# Reading a nanobody interface with a bacterial TIR domain

The target, from a TIR domain-containing protein of Betaproteobacteria: MAAKTNKVFVSFALRDIKLRDQLLEQLNKEQTGFSFVDMPVKQSWEPAWKEECRDKVTGCDGVIALITKNVVRADGQLWEIRCAYEGRMPVLLLHGDAEKLPSKLPDPVGDREIDSWTWPTISTFLNRL

The starting nanobody: QVQLQESGGGLVQPGGSLRLSCAASGSVSSNYDMGWYRQAPGKQREPVAISYSGESPWYAEPVKGRFTISRDNAQNKVYLQMNSLKPEDTAVYYCWLINIDATDGSWGQGTQVTVSS

Co-folded model of the target and the binder:
Amino acid sequence: MAAKTNKVFVSFALRDIKLRDQLLEQLNKEQTGFSFVDMPVKQSWEPAWKEECRDKVTGCDGVIALITKNVVRADGQLWEIRCAYEGRMPVLLLHGDAEKLPSKLPDPVGDREIDSWTWPTISTFLNRL
Amino acid sequence: QVQLQESGGGLVQPGGSLRLSCAASGSVSSNYDMGWYRQAPGKQREPVAISYSGESPWYAEPVKGRFTISRDNAQNKVYLQMNSLKPEDTAVYYCWLINIDATDGSWGQGTQVTVSS
């Protein structure tokens, strides 16, 4: 078993940064015992960035991803999520807003279940890490 | 391809002001987001302010009320008015632009802002 790092990676599309701020504000108010990290500069075209991203994602205990329709063209976010699933990490996909999503999103999200953004959902996920 | 050129950085005393400018040239579409990131010594690059096409701007919490982003769509420029500057604002400030339909953005080379007495 890999040692716990007490880090959770937060994945979001750049156009959803306001939602990321809301999530981090909520998380920082709670004494969860986790640090929340992300990659603020997305460079999905660069192989070196992709390797750094994989290392950073898989160095965490789990991933929370905010999903909106913006995920469709968010190659950086999609890579983060792909790294998480390929690394067999716990992943929580959250609806970032109330807008209806397409029934199928790009891989690796596909038709995976996306949960409501509520504190009980997030808290349950974090407690299982 | 899009080329970005920042200007307006410099040394300023605490409480002072600076105005950064970023000019975009090349393959800029009619619809794009543009903004500013910064990197302080020993820290990761972080977003500061973003001018979304057709939406209100976003500001990071440490700069709200002190920084104002504005945009000149005719000249494909974005400005960052930085007031009430603090030593913790010391960083290299990078301009950034992404055309709305693109998956990747472009970055400037950065301009140094130093807030020190």

The site on the target spans loop residues Leu14 and Arg15, a helix bearing Ile17, Lys18 and Asp21, a loop from Pro40 to Trp45, and helical Arg73 and Asp75. Numbering runs sequentially along each chain, not by an antibody scheme. All structures and outcomes here come from computer prediction, with nothing measured in a lab. The baseline is the best design so far, initially the starting nanobody.

## CDR1 and its neighbours at target Arg15

Binder Asp33 forms a salt bridge with target Arg15. What does D33N do?

The modelled interface deteriorates sharply, and no reliable binding pose emerges. Asparagine is about the same size but neutral, so the charge probably matters.

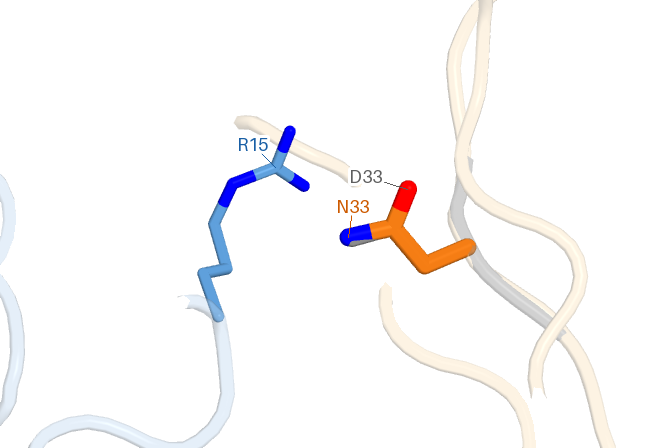
D33N overlaid on the earlier pose near target Arg15, with the old side chain gray, the new one orange and the target blue. Dashes in these pictures mark polar contacts in a single prediction; the discussion ignores those that don't recur across predictions.

D33G/T103K/D104L changes Asp33 along with Thr103, which hydrogen-bonds to target Asp75, and Asp104, which grazes target Trp45. How does it fare?

Again the modelled interface deteriorates badly, leaving the nanobody's placement uncertain. Losing Asp33 could suffice, though the three effects cannot be separated.

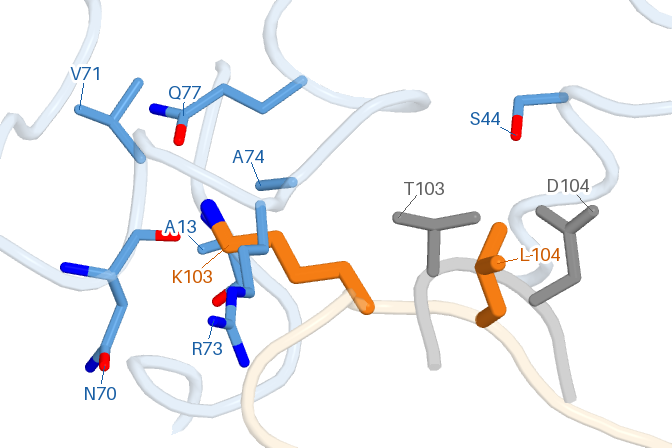
T103K/D104L overlaid on the earlier pose, with target Ser44, Arg73 and Gln77.

Binder Ile50 rests on target Leu14 and Ile17, while Trp58 lies along the target helix. What follows from D33Q/I50L/W58E?

A large deterioration follows, with no dependable pose. Besides removing Asp33's charge, this trial may put an acid unfavorably near target Asp21.

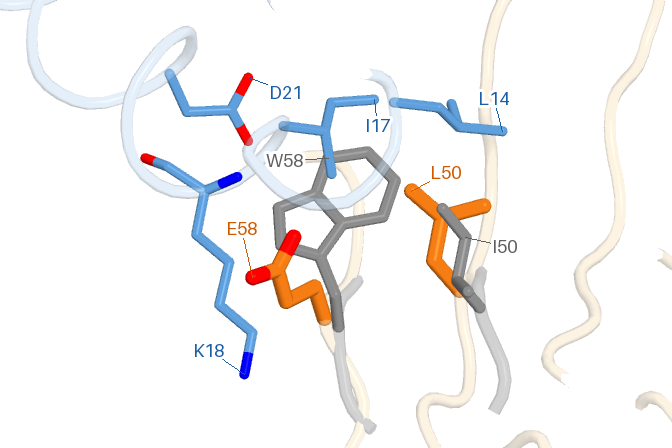
I50L/W58E overlaid on the earlier pose, with target Leu14, Ile17, Lys18 and Asp21.

Binder Met34 and Ser53 make no consistent target contact, and Asp104 only brushes target Trp45. What does M34A/S53V/D104G do?

The modelled interface improves, and this becomes the baseline. Val53 makes a backbone hydrogen bond to target Arg15, while Ala34 and Gly104 add no contacts and Thr103 stops packing against target Asp75. Valine may steady CDR2, but no mutation can be credited alone.

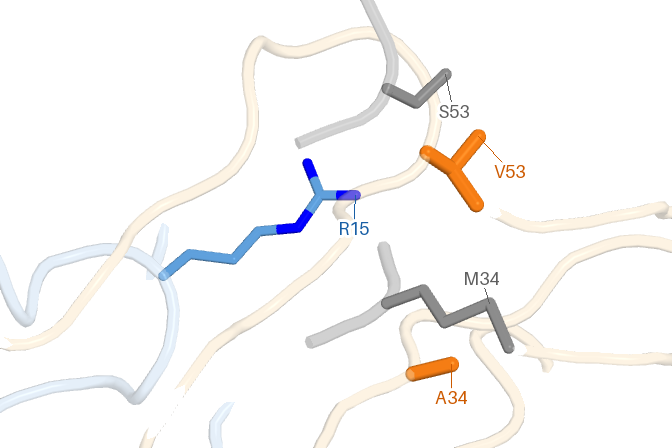
M34A/S53V with target Arg15.

## CDR2 and the stretch from target Leu14 to Asp21

In this baseline, binder Glu55 also forms a salt bridge with target Arg15. What happens with E55W?

The modelled interface deteriorates steeply, and the pose becomes unreliable. Arg15 seems to need both of the binder's acids.

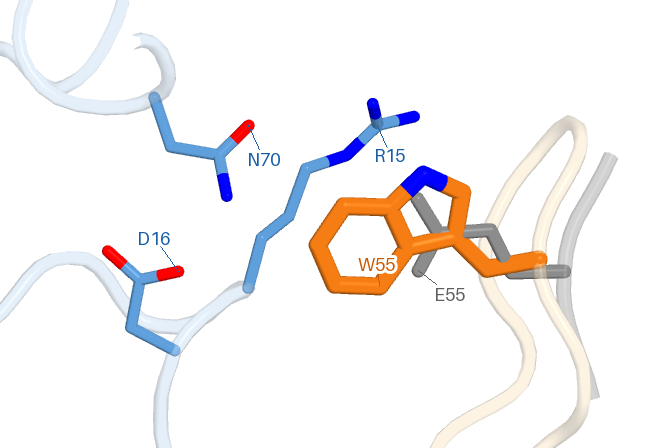
E55W with target Arg15, Asp16 and Asn70.

D33R/E55V/S106F replaces both acids and Ser106, which skims target Trp45. What is the result?

The modelled interface deteriorates severely, without a trustworthy pose. Neither salt bridge can form, and the new arginine probably repels target Arg15.

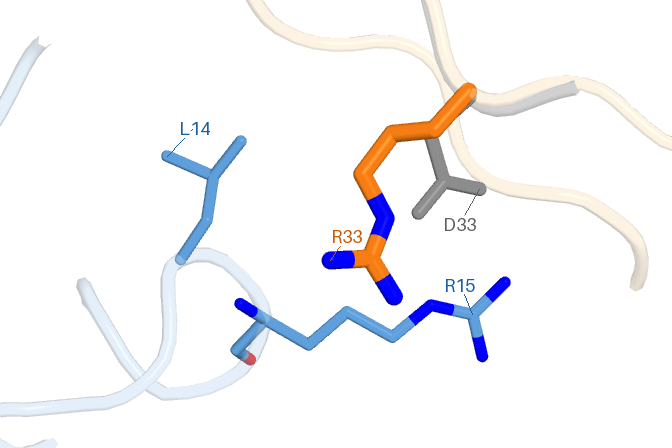
D33R overlaid on the earlier pose, with target Leu14 and Arg15.

Binder Tyr52 lies against target Arg15 and hydrogen-bonds to the backbone of target Leu14. What does removing its hydroxyl with Y52F do?

It improves the modelled interface, and Y52F joins the baseline. Phe52 contacts target Leu14, Arg15 and Ile17, suggesting that a nonpolar ring fits this patch better. Binder Ser56 and Asp101 gain hydrogen bonds to target Lys18 and Arg73 respectively, although some packing elsewhere is lost.

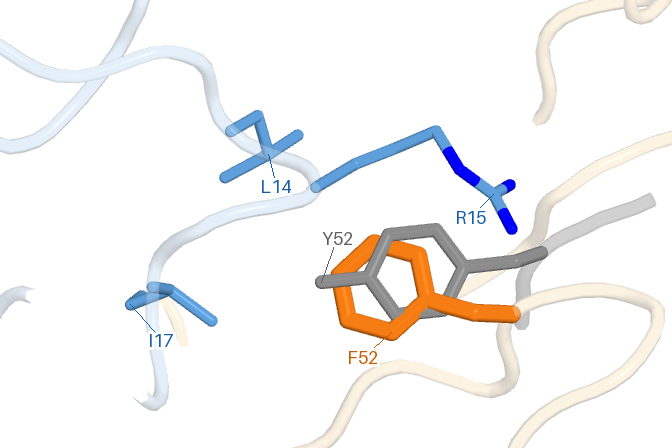
Y52F with target Leu14, Arg15 and Ile17.

Binder Glu55, Ser56 and Trp58 now make polar contacts with target Arg15, Lys18 and Asp21 respectively. How does E55W/S56D/W58Y compare?

The modelled interface deteriorates greatly. Tyr58 keeps a hydrogen bond to target Asp21, but Asp56 loses steady contact, and Trp55 trades the salt bridge for packing against target Arg15 and Asn70. E55W, already damaging alone, could explain the result.

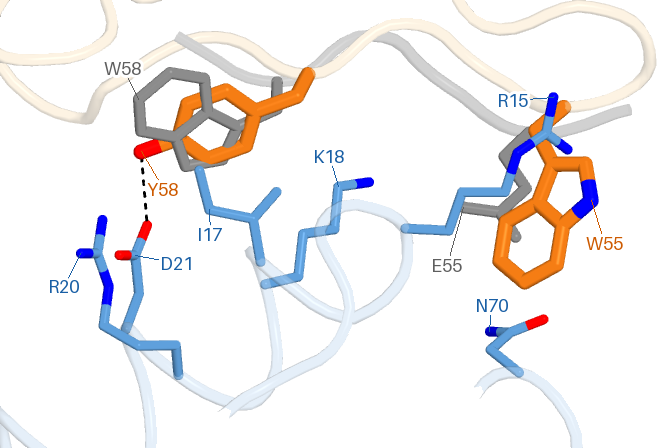
E55W/W58Y with target Arg15, Ile17, Lys18, Asp21 and Asn70.

Binder Trp58 covers target Ile17 and Lys18 while hydrogen-bonding to target Asp21. What comes of W58H?

A sharp deterioration of the modelled interface results. His58 still touches the first two but misses the hydrogen bond, perhaps because its smaller ring cannot reach.

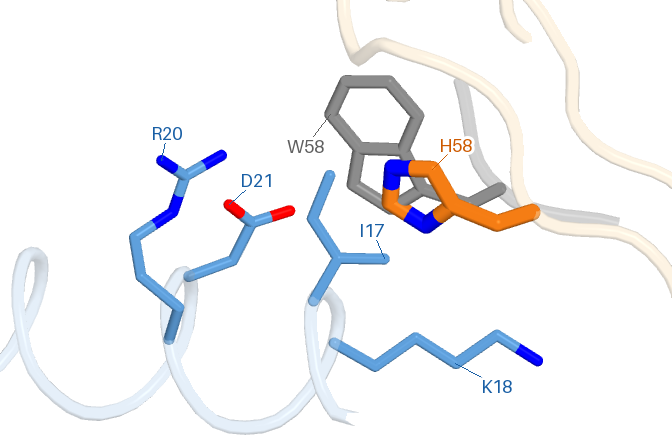
W58H with target Ile17, Lys18, Arg20 and Asp21.

## CDR3 at target Arg73, and the rings of CDR2

Binder Asp101 makes a backbone hydrogen bond to target Arg73. What does D101W do?

The modelled interface is essentially unchanged, so the baseline stays. Trp101 leans on target Arg73 instead, and that packing may offset the lost bond.

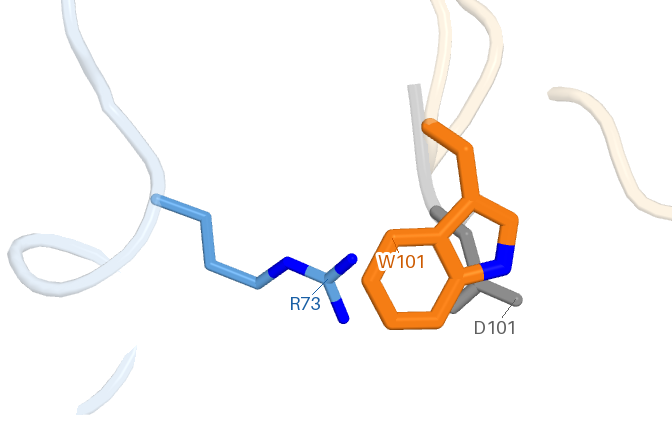
D101W with target Arg73.

W58V puts a small branched side chain where Trp58 meets the target helix. How does the interface respond?

In the model it deteriorates heavily. Val58 contacts target Ile17 and Lys18 but cannot bond to Asp21, and binder Ser56 loses its hydrogen bonds to Lys18. Nonpolar contact alone appears insufficient here.

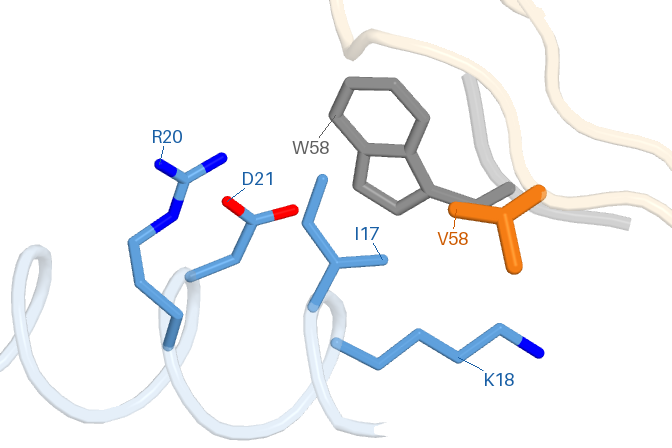
W58V with target Ile17, Lys18, Arg20 and Asp21.

Binder Phe52 sits against target Leu14, Arg15 and Ile17. What happens when F52E puts an acid there?

The modelled interface deteriorates drastically. The new glutamate packs only against target Arg15, and binder Glu55 loses its salt bridge. A third acid probably crowds the existing pair while leaving the nonpolar patch less covered.

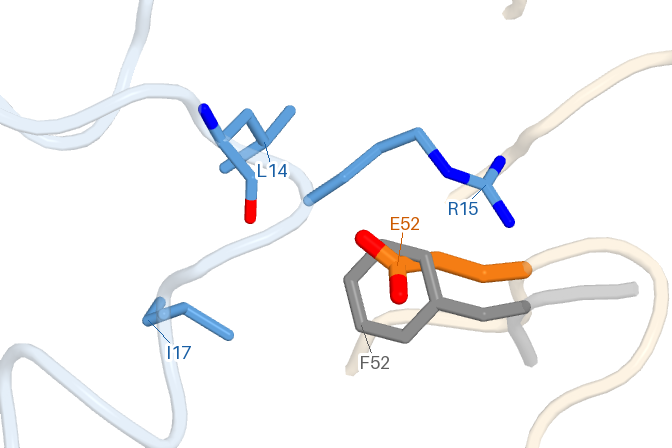
F52E with target Leu14, Arg15 and Ile17.

Binder Pro57 grazes target Lys18, Ile100 grazes target Arg15 and Arg73, and Asp101 bonds to that same Arg73. What about P57E/I100P/D101W?

The modelled interface holds about level, and the mutations are not kept. Trp101 again rests on target Arg73, while Glu57 and Pro100 remain peripheral, which may explain the tolerance.

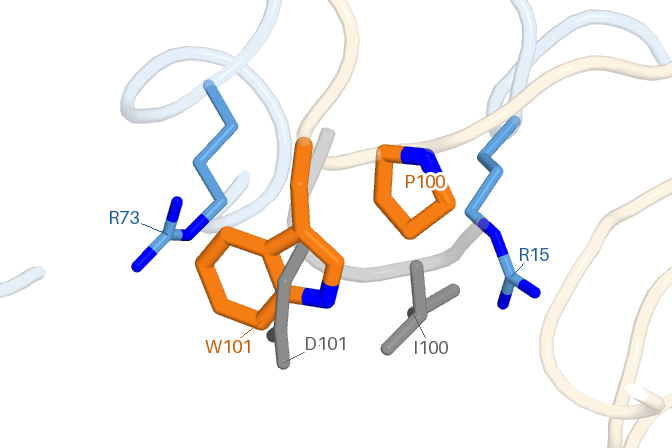
I100P/D101W with target Arg15 and Arg73.

F52I swaps the ring beside target Leu14, Arg15 and Ile17 for an aliphatic side chain. How does it do?

The modelled interface deteriorates, though less than with glutamate. Ile52 reaches only target Arg15, and binder Glu55 again loses its salt bridge. The ring may both cover the patch and position the arginine for that pairing.

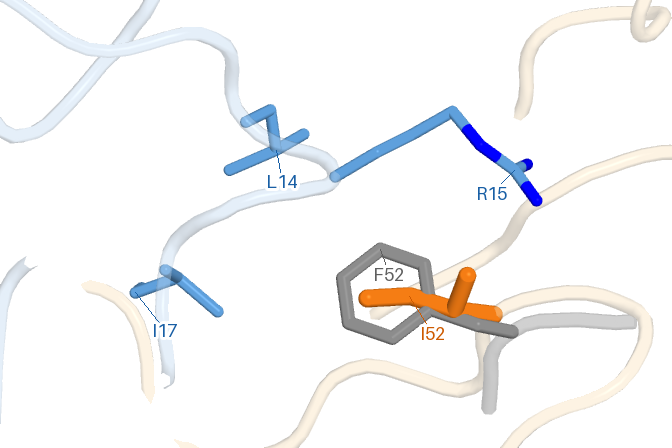
F52I with target Leu14, Arg15 and Ile17.

## CDR3 and the wider interface

Binder Asp101 bonds to target Arg73, Thr103 lightly touches target Trp45 and Asp75, and Gly105 skims the same Trp45. What does D101E/T103L/G105K bring?

Little changes in the modelled interface, and the baseline stands. Glu101 sits near the like charge of target Asp75, Leu103 has no steady contact, and Lys105 stays marginal. Gains elsewhere, including a hydrogen bond from binder Arg45 to target Gln43, may compensate.

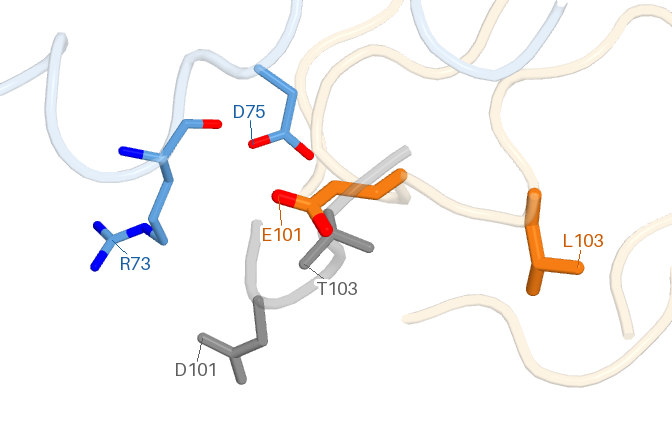
D101E/T103L with target Arg73 and Asp75, the old binder overlaid on the new pose.

D33E/E55W/A102Y alters both acids paired with target Arg15, plus Ala102, which brushes target Arg73. What follows?

The modelled interface deteriorates strongly. Glu33 keeps its salt bridge and Tyr102 remains peripheral, but Trp55 merely lies against target Arg15. Once more, one acid seems too few.

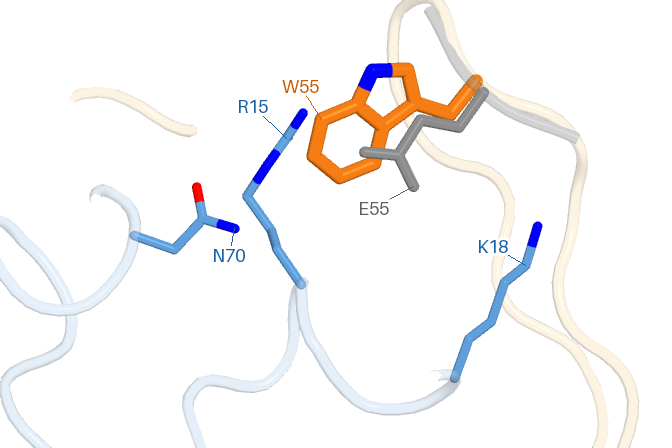
E55W with target Arg15, Lys18 and Asn70.

Binder Asn31 and Ile98 lack steady contacts, Val53 has its backbone bond to target Arg15, and Gly104 grazes target Trp45. How does N31K/V53I/I98K/G104D fare?

The modelled interface improves, and all four mutations enter the baseline. Ile53 keeps the backbone bond, and neither lysine settles on the target. Asp104 packs against target Gln43 and Trp45, hydrogen-bonding to target Ser44 and the backbones of Ser44 and Trp45. This network is a plausible cause, but the starting nanobody had Asp104 without it, so other mutations may help position the loop.

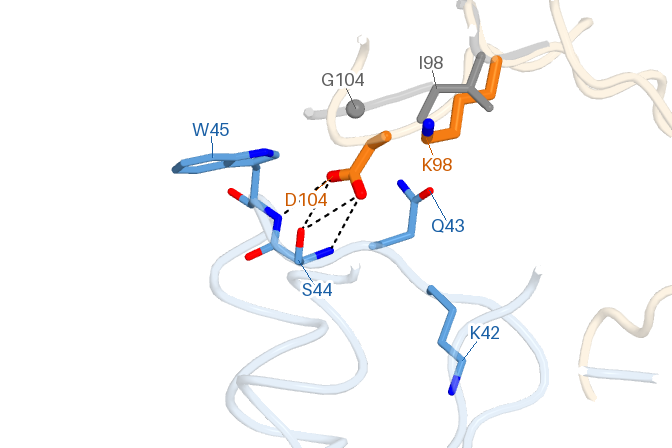
I98K/G104D with target Lys42, Gln43, Ser44 and Trp45.

Binder Ala102 still only brushes target Arg73. What does A102F do?

It makes the modelled interface deteriorate. Phe102 gains no real contact, Thr103 loses its packing against target Asp75, and Asp104 loses its packing against target Gln43 and its bond to the Ser44 backbone. The added bulk probably shifts CDR3.

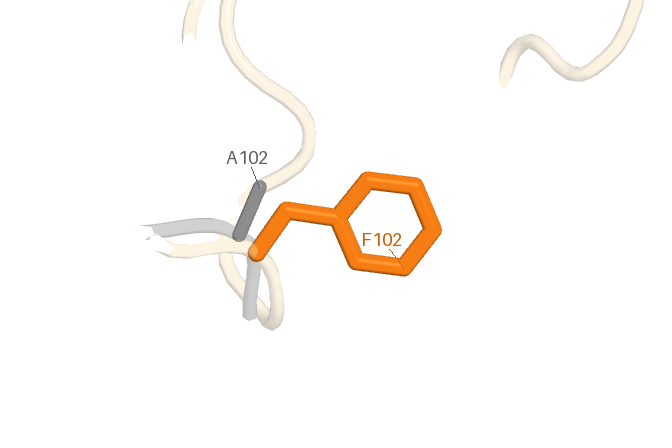
A102F, with no target residue near enough to be drawn.

## The whole interface

The best design carries N31K/M34A/Y52F/S53I/I98K relative to the start, and its modelled interface is greatly improved and confidently predicted.

Its sequence: QVQLQESGGGLVQPGGSLRLSCAASGSVSSKYDAGWYRQAPGKQREPVAISFIGESPWYAEPVKGRFTISRDNAQNKVYLQMNSLKPEDTAVYYCWLKNIDATDGSWGQGTQVTVSS

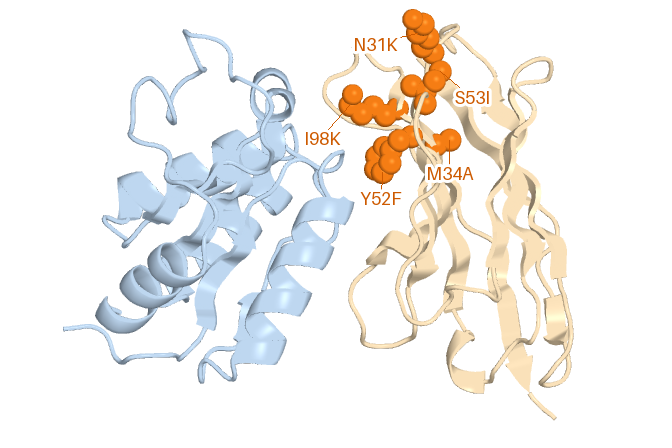
The final complex, with the target pale blue, the binder pale orange and side chains that differ from the start as orange spheres.

The predictions favor acids at binder positions 33 and 55, both paired with target Arg15. They favor phenylalanine at 52, covering target Leu14 and Ile17, and tryptophan at 58, combining helix packing with a hydrogen bond to target Asp21. The best design also has a branched nonpolar residue at 53, Ser56 bonded to target Lys18, and Asp104 gripping the target loop around Ser44, though none was tested alone.

Binder position 101 tolerates substitution, as do 57, 100, 103 and 105 in the combinations tried. The predictions argue against removing either acid at target Arg15, replacing the ring at 52 with an acidic or aliphatic side chain, shrinking Trp58, or adding a bulky ring at 102.